# Substitutions at the interface of a thioredoxin minibinder

The target was thioredoxin: MSEDITSVDDQSFNSEVISCKGFVLVDFWAEWCRPCKSLMPYIEQLARDKKGKVKVCKFNVDGETDVPSKYGIQSIPTLIIFQDGKEIARKVGIINDLSSWVNNKIS

The starting design was an 88-residue minibinder: DDIRELADFFASMLMLRVSPRERGAAEGKSPREKLRWVLENMPGMPPEEREMHLSRYRNLSPEEKEEFLRIFDRGYREFLEYEERKRQ

A model of the two together, with the target as the first chain:
Amino acid sequence: MSEDITSVDDQSFNSEVISCKGFVLVDFWAEWCRPCKSLMPYIEQLARDKKGKVKVCKFNVDGETDVPSKYGIQSIPTLIIFQDGKEIARKVGIINDLSSWVNNKIS
Amino acid sequence: DDIRELADFFASMLMLRVSPRERGAAEGKSPREKLRWVLENMPGMPPEEREMHLSRYRNLSPEEKEEFLRIFDRGYREFLEYEERKRQ
Repeated sequence: MSEDITSVDDQSFNSEVISCKGFVLVDFWAEWCRPCKSLMPYIEQLARDKKGKVKVCKFNVDGETDVPSKYGIQSIPTLIIFQDGKEIARKVGIINDLSSWVNNKIS
Repeated sequence: DDIRELADFFASMLMLRVSPRERGAAEGKSPREKLRWVLENMPGMPPEEREMHLSRYRNLSPEEKEEFLRIFDRGYREFLEYEERKRQ
């Protein structure tokens, strides 16, 4: 289950992502985005595997405008890694090896 | 189902970037014209990832490209119906 993934929106993004110390991965998605939904099981596995090392959040862009506009979200899925509230990496589109990418960016 | 996944991703670029005003301006454009826009503009991603997605499209056979176009167009049309239902 997605107990290890925090759902965030325009109102909670600052407190859950920006104010969080350490690494946060944010998955930008929407219900109408089939590739986003296909990626979700891999995001869930990553959240379990990196519990305590990376906080994993998901941001449904449908009906939200402030955060997507601020971070230039122009296609989904988009994953962004933050460290201490600052964007350090992003990956866009079809994502072939999520675990390797995250490990590379946080080590 | 690599074709479906890629076509849905390309369609999502139309879905996310098109304002209500821009969606109206896209009415009457063929599926091929819409796909051309995506192929030419693929915004918001690093060049390496852009080339990876474009290469996957280019490597499709002619028959696969026709299937891609149908899936791409259907995805966008279903999105428009989803948006219309939300307003009601």

Every structure and binding outcome here was computed, and none was measured.

The site lay beside thioredoxin's active-site cysteines, spanning the exposed W32, nearby R34, P35 and D62, the I73–I76 loop, and the K91–I94 stretch. Binder helix 1 ran across the middle, laying F9, S12 and L16 against that loop. Binder helix 3 and the loop before it met the K91–I94 stretch, while helix 4 covered target W32 and D62.

## Trial 1: P43G

After P43G, the binder was predicted to hold the target more tightly than the starting design did, and it became the current lead. The binder's loop proline had rested against target Q74, whereas glycine only grazed Q74 and S75. The backbone of neighbouring G44 gained a hydrogen bond to target R90, perhaps because glycine freed the loop. Binder F9 and M13 also picked up target V92 and S75, respectively, although E5 left target I94.

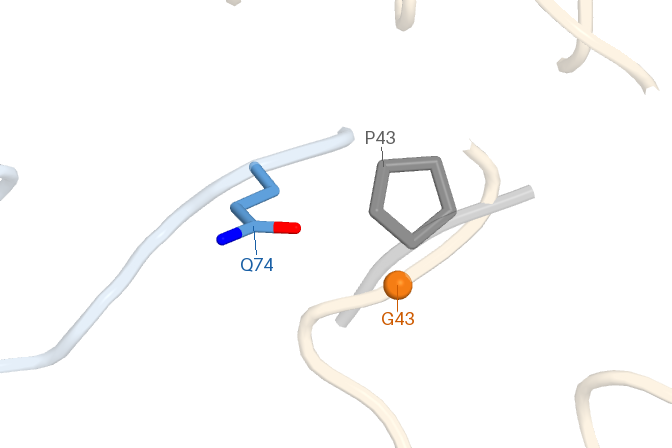
P43G beside target Q74, with the old side chain gray, the new one orange and the target's residues blue. Here and below, any dashes link polar atoms that lie close in one sampled model; the discussion ignores those that don't recur across predictions.

## Trial 2: L16H/G43R

L16H/G43R was predicted to reduce affinity relative to the current lead. Binder L16, on helix 1, had nestled among target W32, V61 and Q74–I76. Histidine traded V61 for I73, lost S75 and hydrogen-bonded to the Q74 backbone. Binder R43 also bonded to target Q74, but the link from G44 to target R90 disappeared. The new polar contacts apparently did not repay these losses.

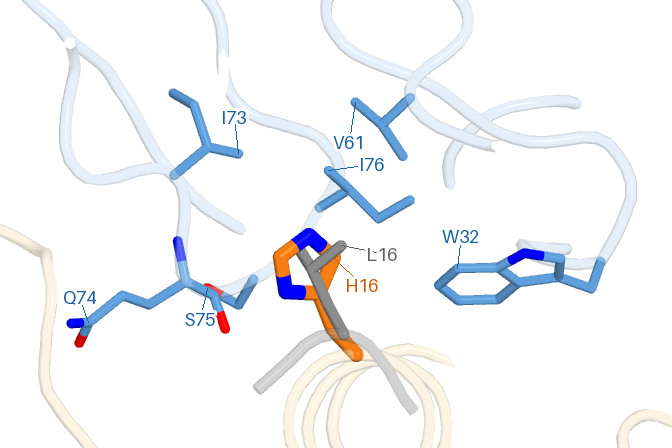
L16H among target W32, V61 and I73–I76.

## Trial 3: D8S/G43K

The binder with D8S/G43K was expected to bind far less avidly than the current lead. On binder helix 1, D8 had touched target R34 and P35; serine kept only P35 and removed a negative charge beside the arginine. Binder K43 merely brushed target Q74, and G44 again lost its bond to target R90. Either substitution could have been responsible.

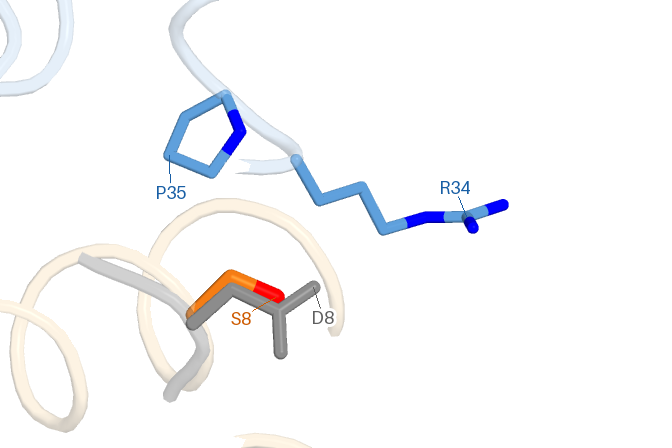
D8S beside target R34 and P35.

## Trial 4: S12Q/K86L

For S12Q/K86L, predicted affinity was far lower than the current lead's. Binder S12 had hydrogen-bonded to the backbone of target I76, and K86, on helix 4, had formed a salt bridge with target D62. The variant could not be placed reliably. Glutamine may have been too long for serine's niche, and leucine could not supply lysine's charge.

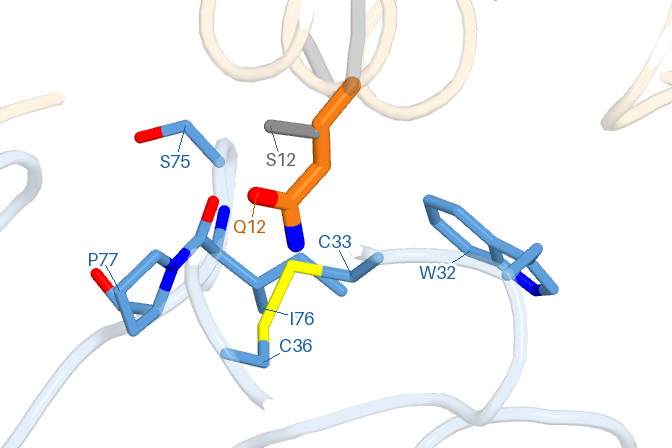
S12Q laid onto the earlier design's pose, near target W32, C33, C36 and S75–P77.

## Trial 5: R17T

Set against the current lead, R17T was far inferior in modelled binding. Threonine at this helix 1 position still touched target Q74, as arginine had. Elsewhere, two hydrogen bonds vanished, from binder G44 to target R90 and from binder Y82 to target D62. The local contact did not explain so large a drop, though threonine's β-branched side chain generally suits a helix poorly.

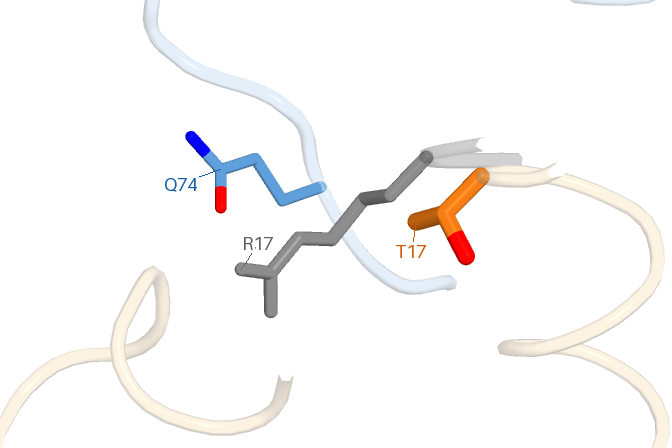
R17T beside target Q74.

## Trial 6: L16Q/G43Q

All told, L16Q/G43Q was predicted to bind far more weakly than the current lead. Binder Q16 kept target Q74 and S75 but gave up W32, V61 and I76, all of leucine's hydrophobic partners. Binder Q43 found no lasting contact, and the hydrogen bonds to target R90 and D62 were lost. Poorer hydrophobic burial plausibly contributed, despite a new bond from binder R17 to the target's Q74 backbone.

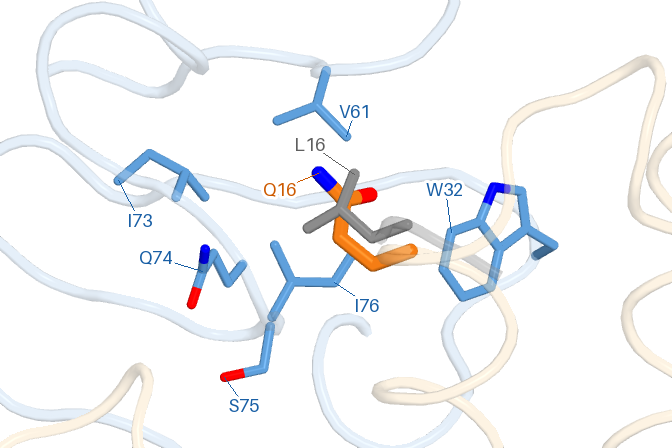
L16Q among target W32, V61 and I73–I76.

## Trial 7: R17E/F79V

After R17E/F79V, the modelled grip on the target was far looser than the current lead's. Binder R17 had leaned on target Q74, and F79, on helix 4, on target W32. No dependable arrangement emerged for the variant, so the charge reversal and the removal of an aromatic partner for W32 both remained suspects.

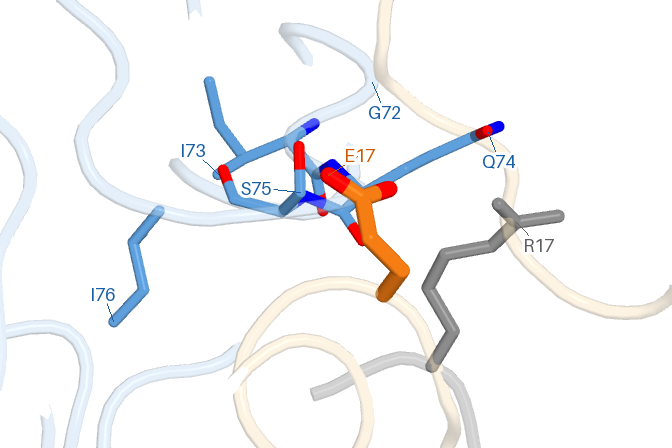
R17E laid onto the earlier design's pose, beside target G72–I76.

## Trial 8: L16E/E83V

L16E/E83V was computed to be strongly affinity-reducing against the current lead. Valine removed the like-charge pairing of binder E83, on helix 4, with target D62, which should in principle have been welcome. Glutamate, however, put a charge where binder L16 had met target W32, V61 and I76. The cost of burying it was a plausible cause, but the variant's placement was too uncertain to tell.

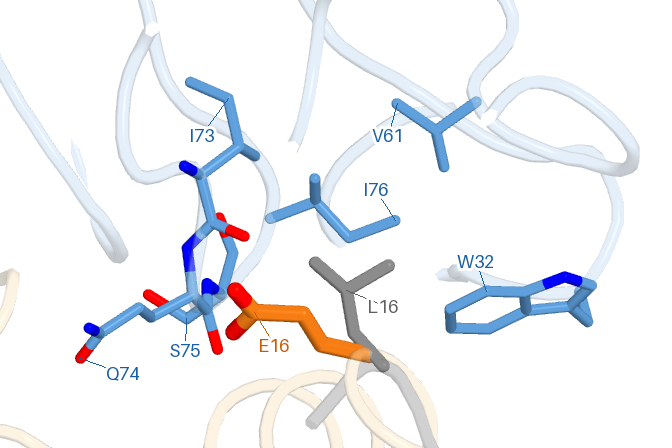
L16E laid onto the earlier design's pose, among target W32, V61 and I73–I76.

## Trial 9: F9L/L16W

With F9L/L16W, the binder was expected to bind much less avidly than the current lead. Binder W16 kept all of leucine's partners, adding target I73 and a hydrogen bond to the Q74 backbone. Binder F9 had covered target S75, I76, V92 and G93; the smaller leucine kept only G93 of these and shifted toward P35 and I94. The bond to target R90 also went. Losing the phenyl ring may have hurt, though tryptophan's bulk could not be excluded.

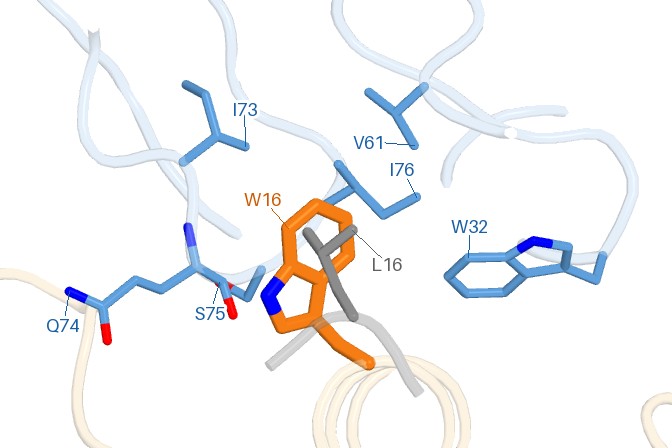
L16W among target W32, V61 and I73–I76.

## Trial 10: M45F/E49W

The computed affinity of M45F/E49W fell far below the current lead's. Binder M45, in the loop, had lain on target V92, while E49, on helix 3, had made a salt bridge to target K91 and a hydrogen bond to the V92 backbone. The variant gave no trustworthy complex. Tryptophan removed the carboxylate, and two added aromatic groups may have crowded the target's strand.

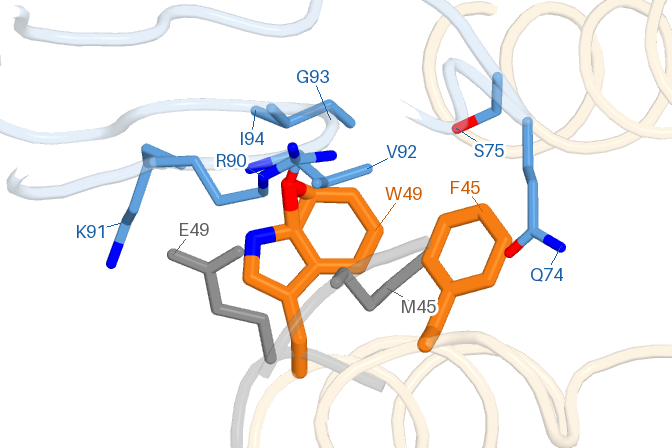
M45F/E49W near target Q74, S75 and R90–I94.

## Trial 11: D8Y/E49I

Compared with the current lead, D8Y/E49I showed greatly inferior predicted binding. The binder lost two acidic side chains that had faced basic ones, D8 at target R34 and E49 at target K91. The new contacts could not be established, but poorer charge complementarity would fit trials 3 and 10 as well.

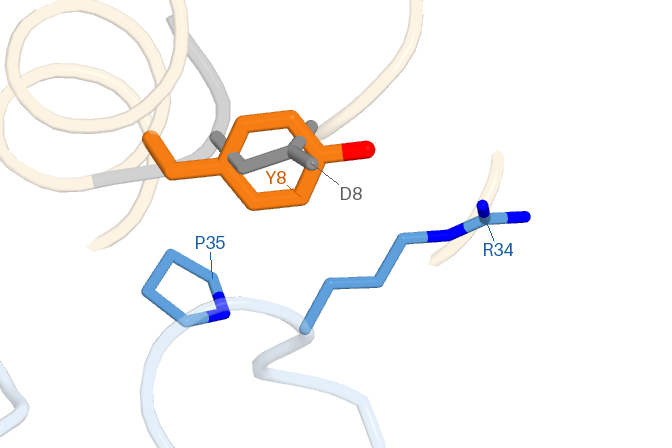
D8Y beside target R34 and P35.

## Trial 12: M15Y

On balance, M15Y was modelled as binding more weakly than the current lead. Both methionine and tyrosine reached from helix 1 to target W32. Binder S12 now touched that tryptophan too, while D8 slipped off target R34. The larger, stiffer ring may have changed how the helix sat.

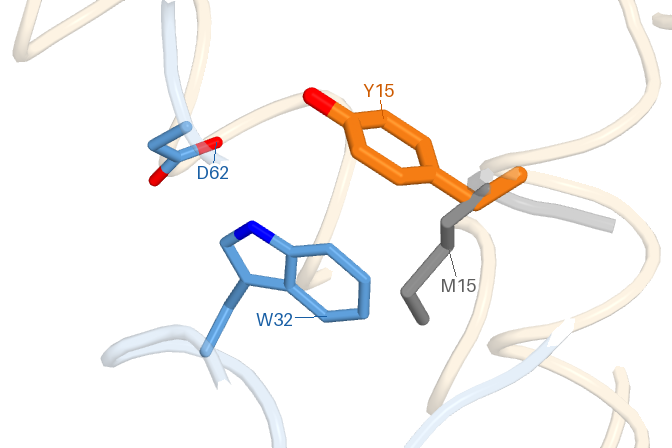
M15Y near target W32 and D62.

## Trial 13: R4A

After R4A, the binder was predicted to hold on about as tightly as the current lead, and the substitution was not kept. Binder R4, early in helix 1, had sat near the similarly charged target R34; alanine made no persistent contact. Any repulsion was presumably small, as is common between flexible, solvated side chains.

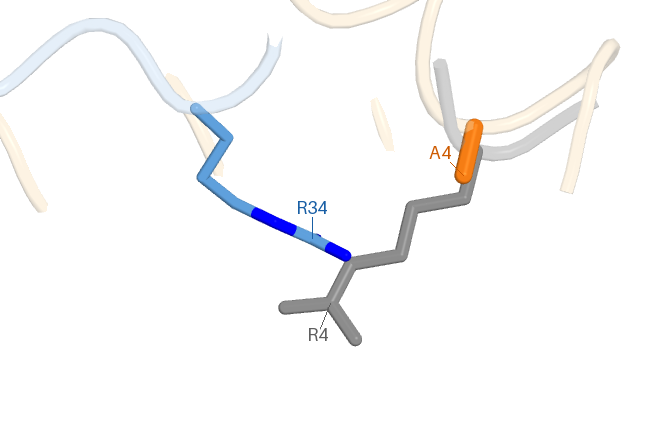
R4A near target R34.

## Trial 14: L16Y/E49D

L16Y/E49D was predicted to enhance affinity greatly, and both substitutions joined P43G in the current lead. Binder Y16 retained leucine's partners, added target I73 and hydrogen-bonded to its backbone. Tyrosine seemed suited to a patch mixing hydrophobic side chains with accessible backbone. Binder D49, though shorter than glutamate, preserved the salt bridge to target K91 and the bond to the V92 backbone.

Elsewhere, binder E5 and M52 reached target I94 and F9 exchanged target V92 for P77, while D8 left target P35 and Y82 lost its bond to target D62. Neither substitution was tested alone, so the credit could not be divided.

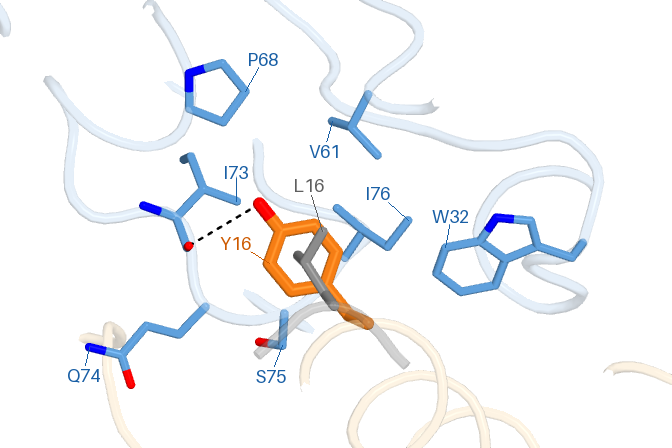
L16Y among target W32, V61, P68 and I73–I76.

## Trial 15: M13Y/M45H

The binder with M13Y/M45H was expected to bind less avidly than the current lead. Each new ring kept its methionine's partner, target S75 for Y13 on helix 1 and target V92 for H45 in the loop. Binder F9, however, lost target S75 and I76, suggesting that one or both rings had disturbed its seating.

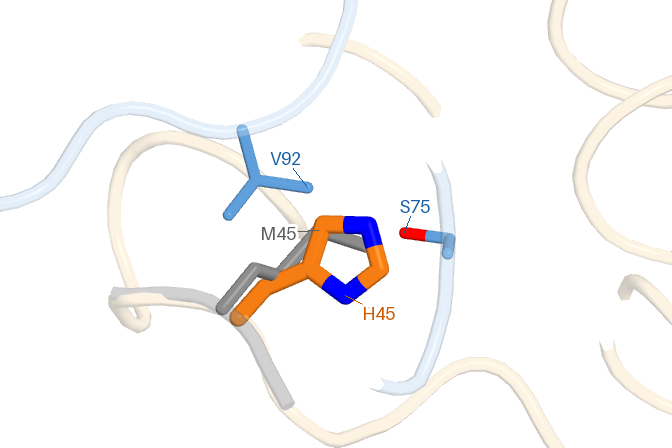
M45H near target S75 and V92.

## Trial 16: Y16E

For Y16E, predicted affinity was lower than the current lead's. Binder Y16 had spanned target W32, V61 and I73–I76, whereas glutamate held none of them steadily and lost the I73 backbone bond. This single substitution isolated position 16, supporting the idea that the patch suited a large, uncharged side chain better than a carboxylate.

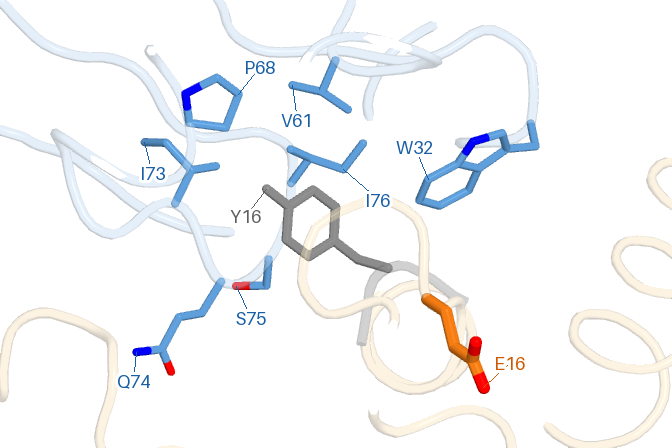
Y16E with target W32, V61, P68 and I73–I76.

## Trial 17: M15S/P20M

Set against the current lead, M15S/P20M was superior in predicted binding, and both substitutions were kept. Binder S15 still touched target W32, as methionine had. Further along helix 1, P20 had made no stable contact, but methionine reached target T65. Binder Y82 regained its bond to target D62, while Y16 lost target W32. The added reach, the removal of a helical proline or reduced bulk at position 15 could each have helped.

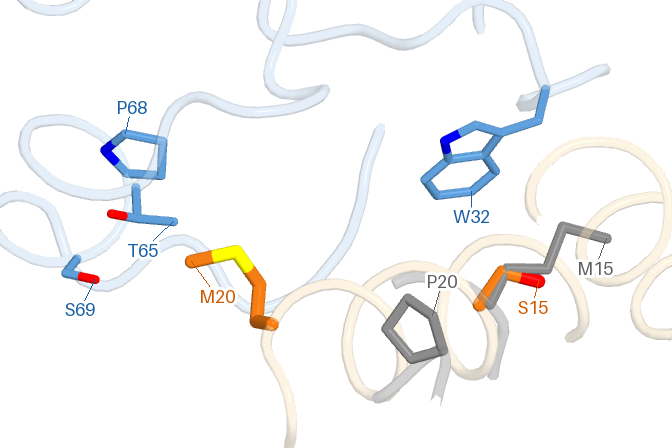
M15S/P20M near target W32, T65, P68 and S69.

## The final design and what the target wants

The best design was M15S/L16Y/P20M/P43G/E49D: DDIRELADFFASMLSYRVSMRERGAAEGKSPREKLRWVLENMGGMPPEDREMHLSRYRNLSPEEKEEFLRIFDRGYREFLEYEERKRQ

It was predicted to bind far better than the starting design, and its interface was modelled with confidence.

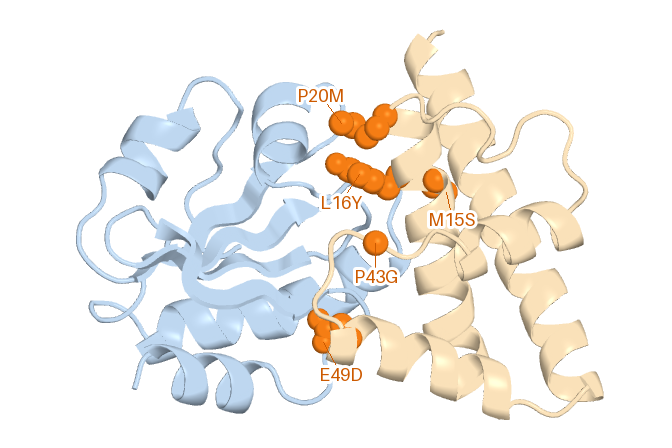
The whole final complex, with the target pale blue, the binder pale orange and side chains that differ from the start as orange spheres.

The predictions favored a helix laid along the target's I73–P77 loop, with phenylalanine at binder position 9, a small hydrogen-bonding serine at 12, tyrosine at 16 and arginine at 17. Around this core they favored glycine at 43, methionines at 13 and 45, and serine at 15 together with methionine at 20. The preferred designs kept acids at 8 and 49 facing target R34 and K91, aromatics at 79 and 82 over target W32, and lysine at 86 opposite target D62.

They disfavored glutamate at binder position 16, tyrosine at 15 and threonine at 17, each tested alone. Paired substitutions argued less directly against histidine or glutamine at 16, long side chains at 12 or 43, shrinking F9 or F79, and removing the complementary charges. Relieving the like-charge pairing at position 4 brought no predicted benefit.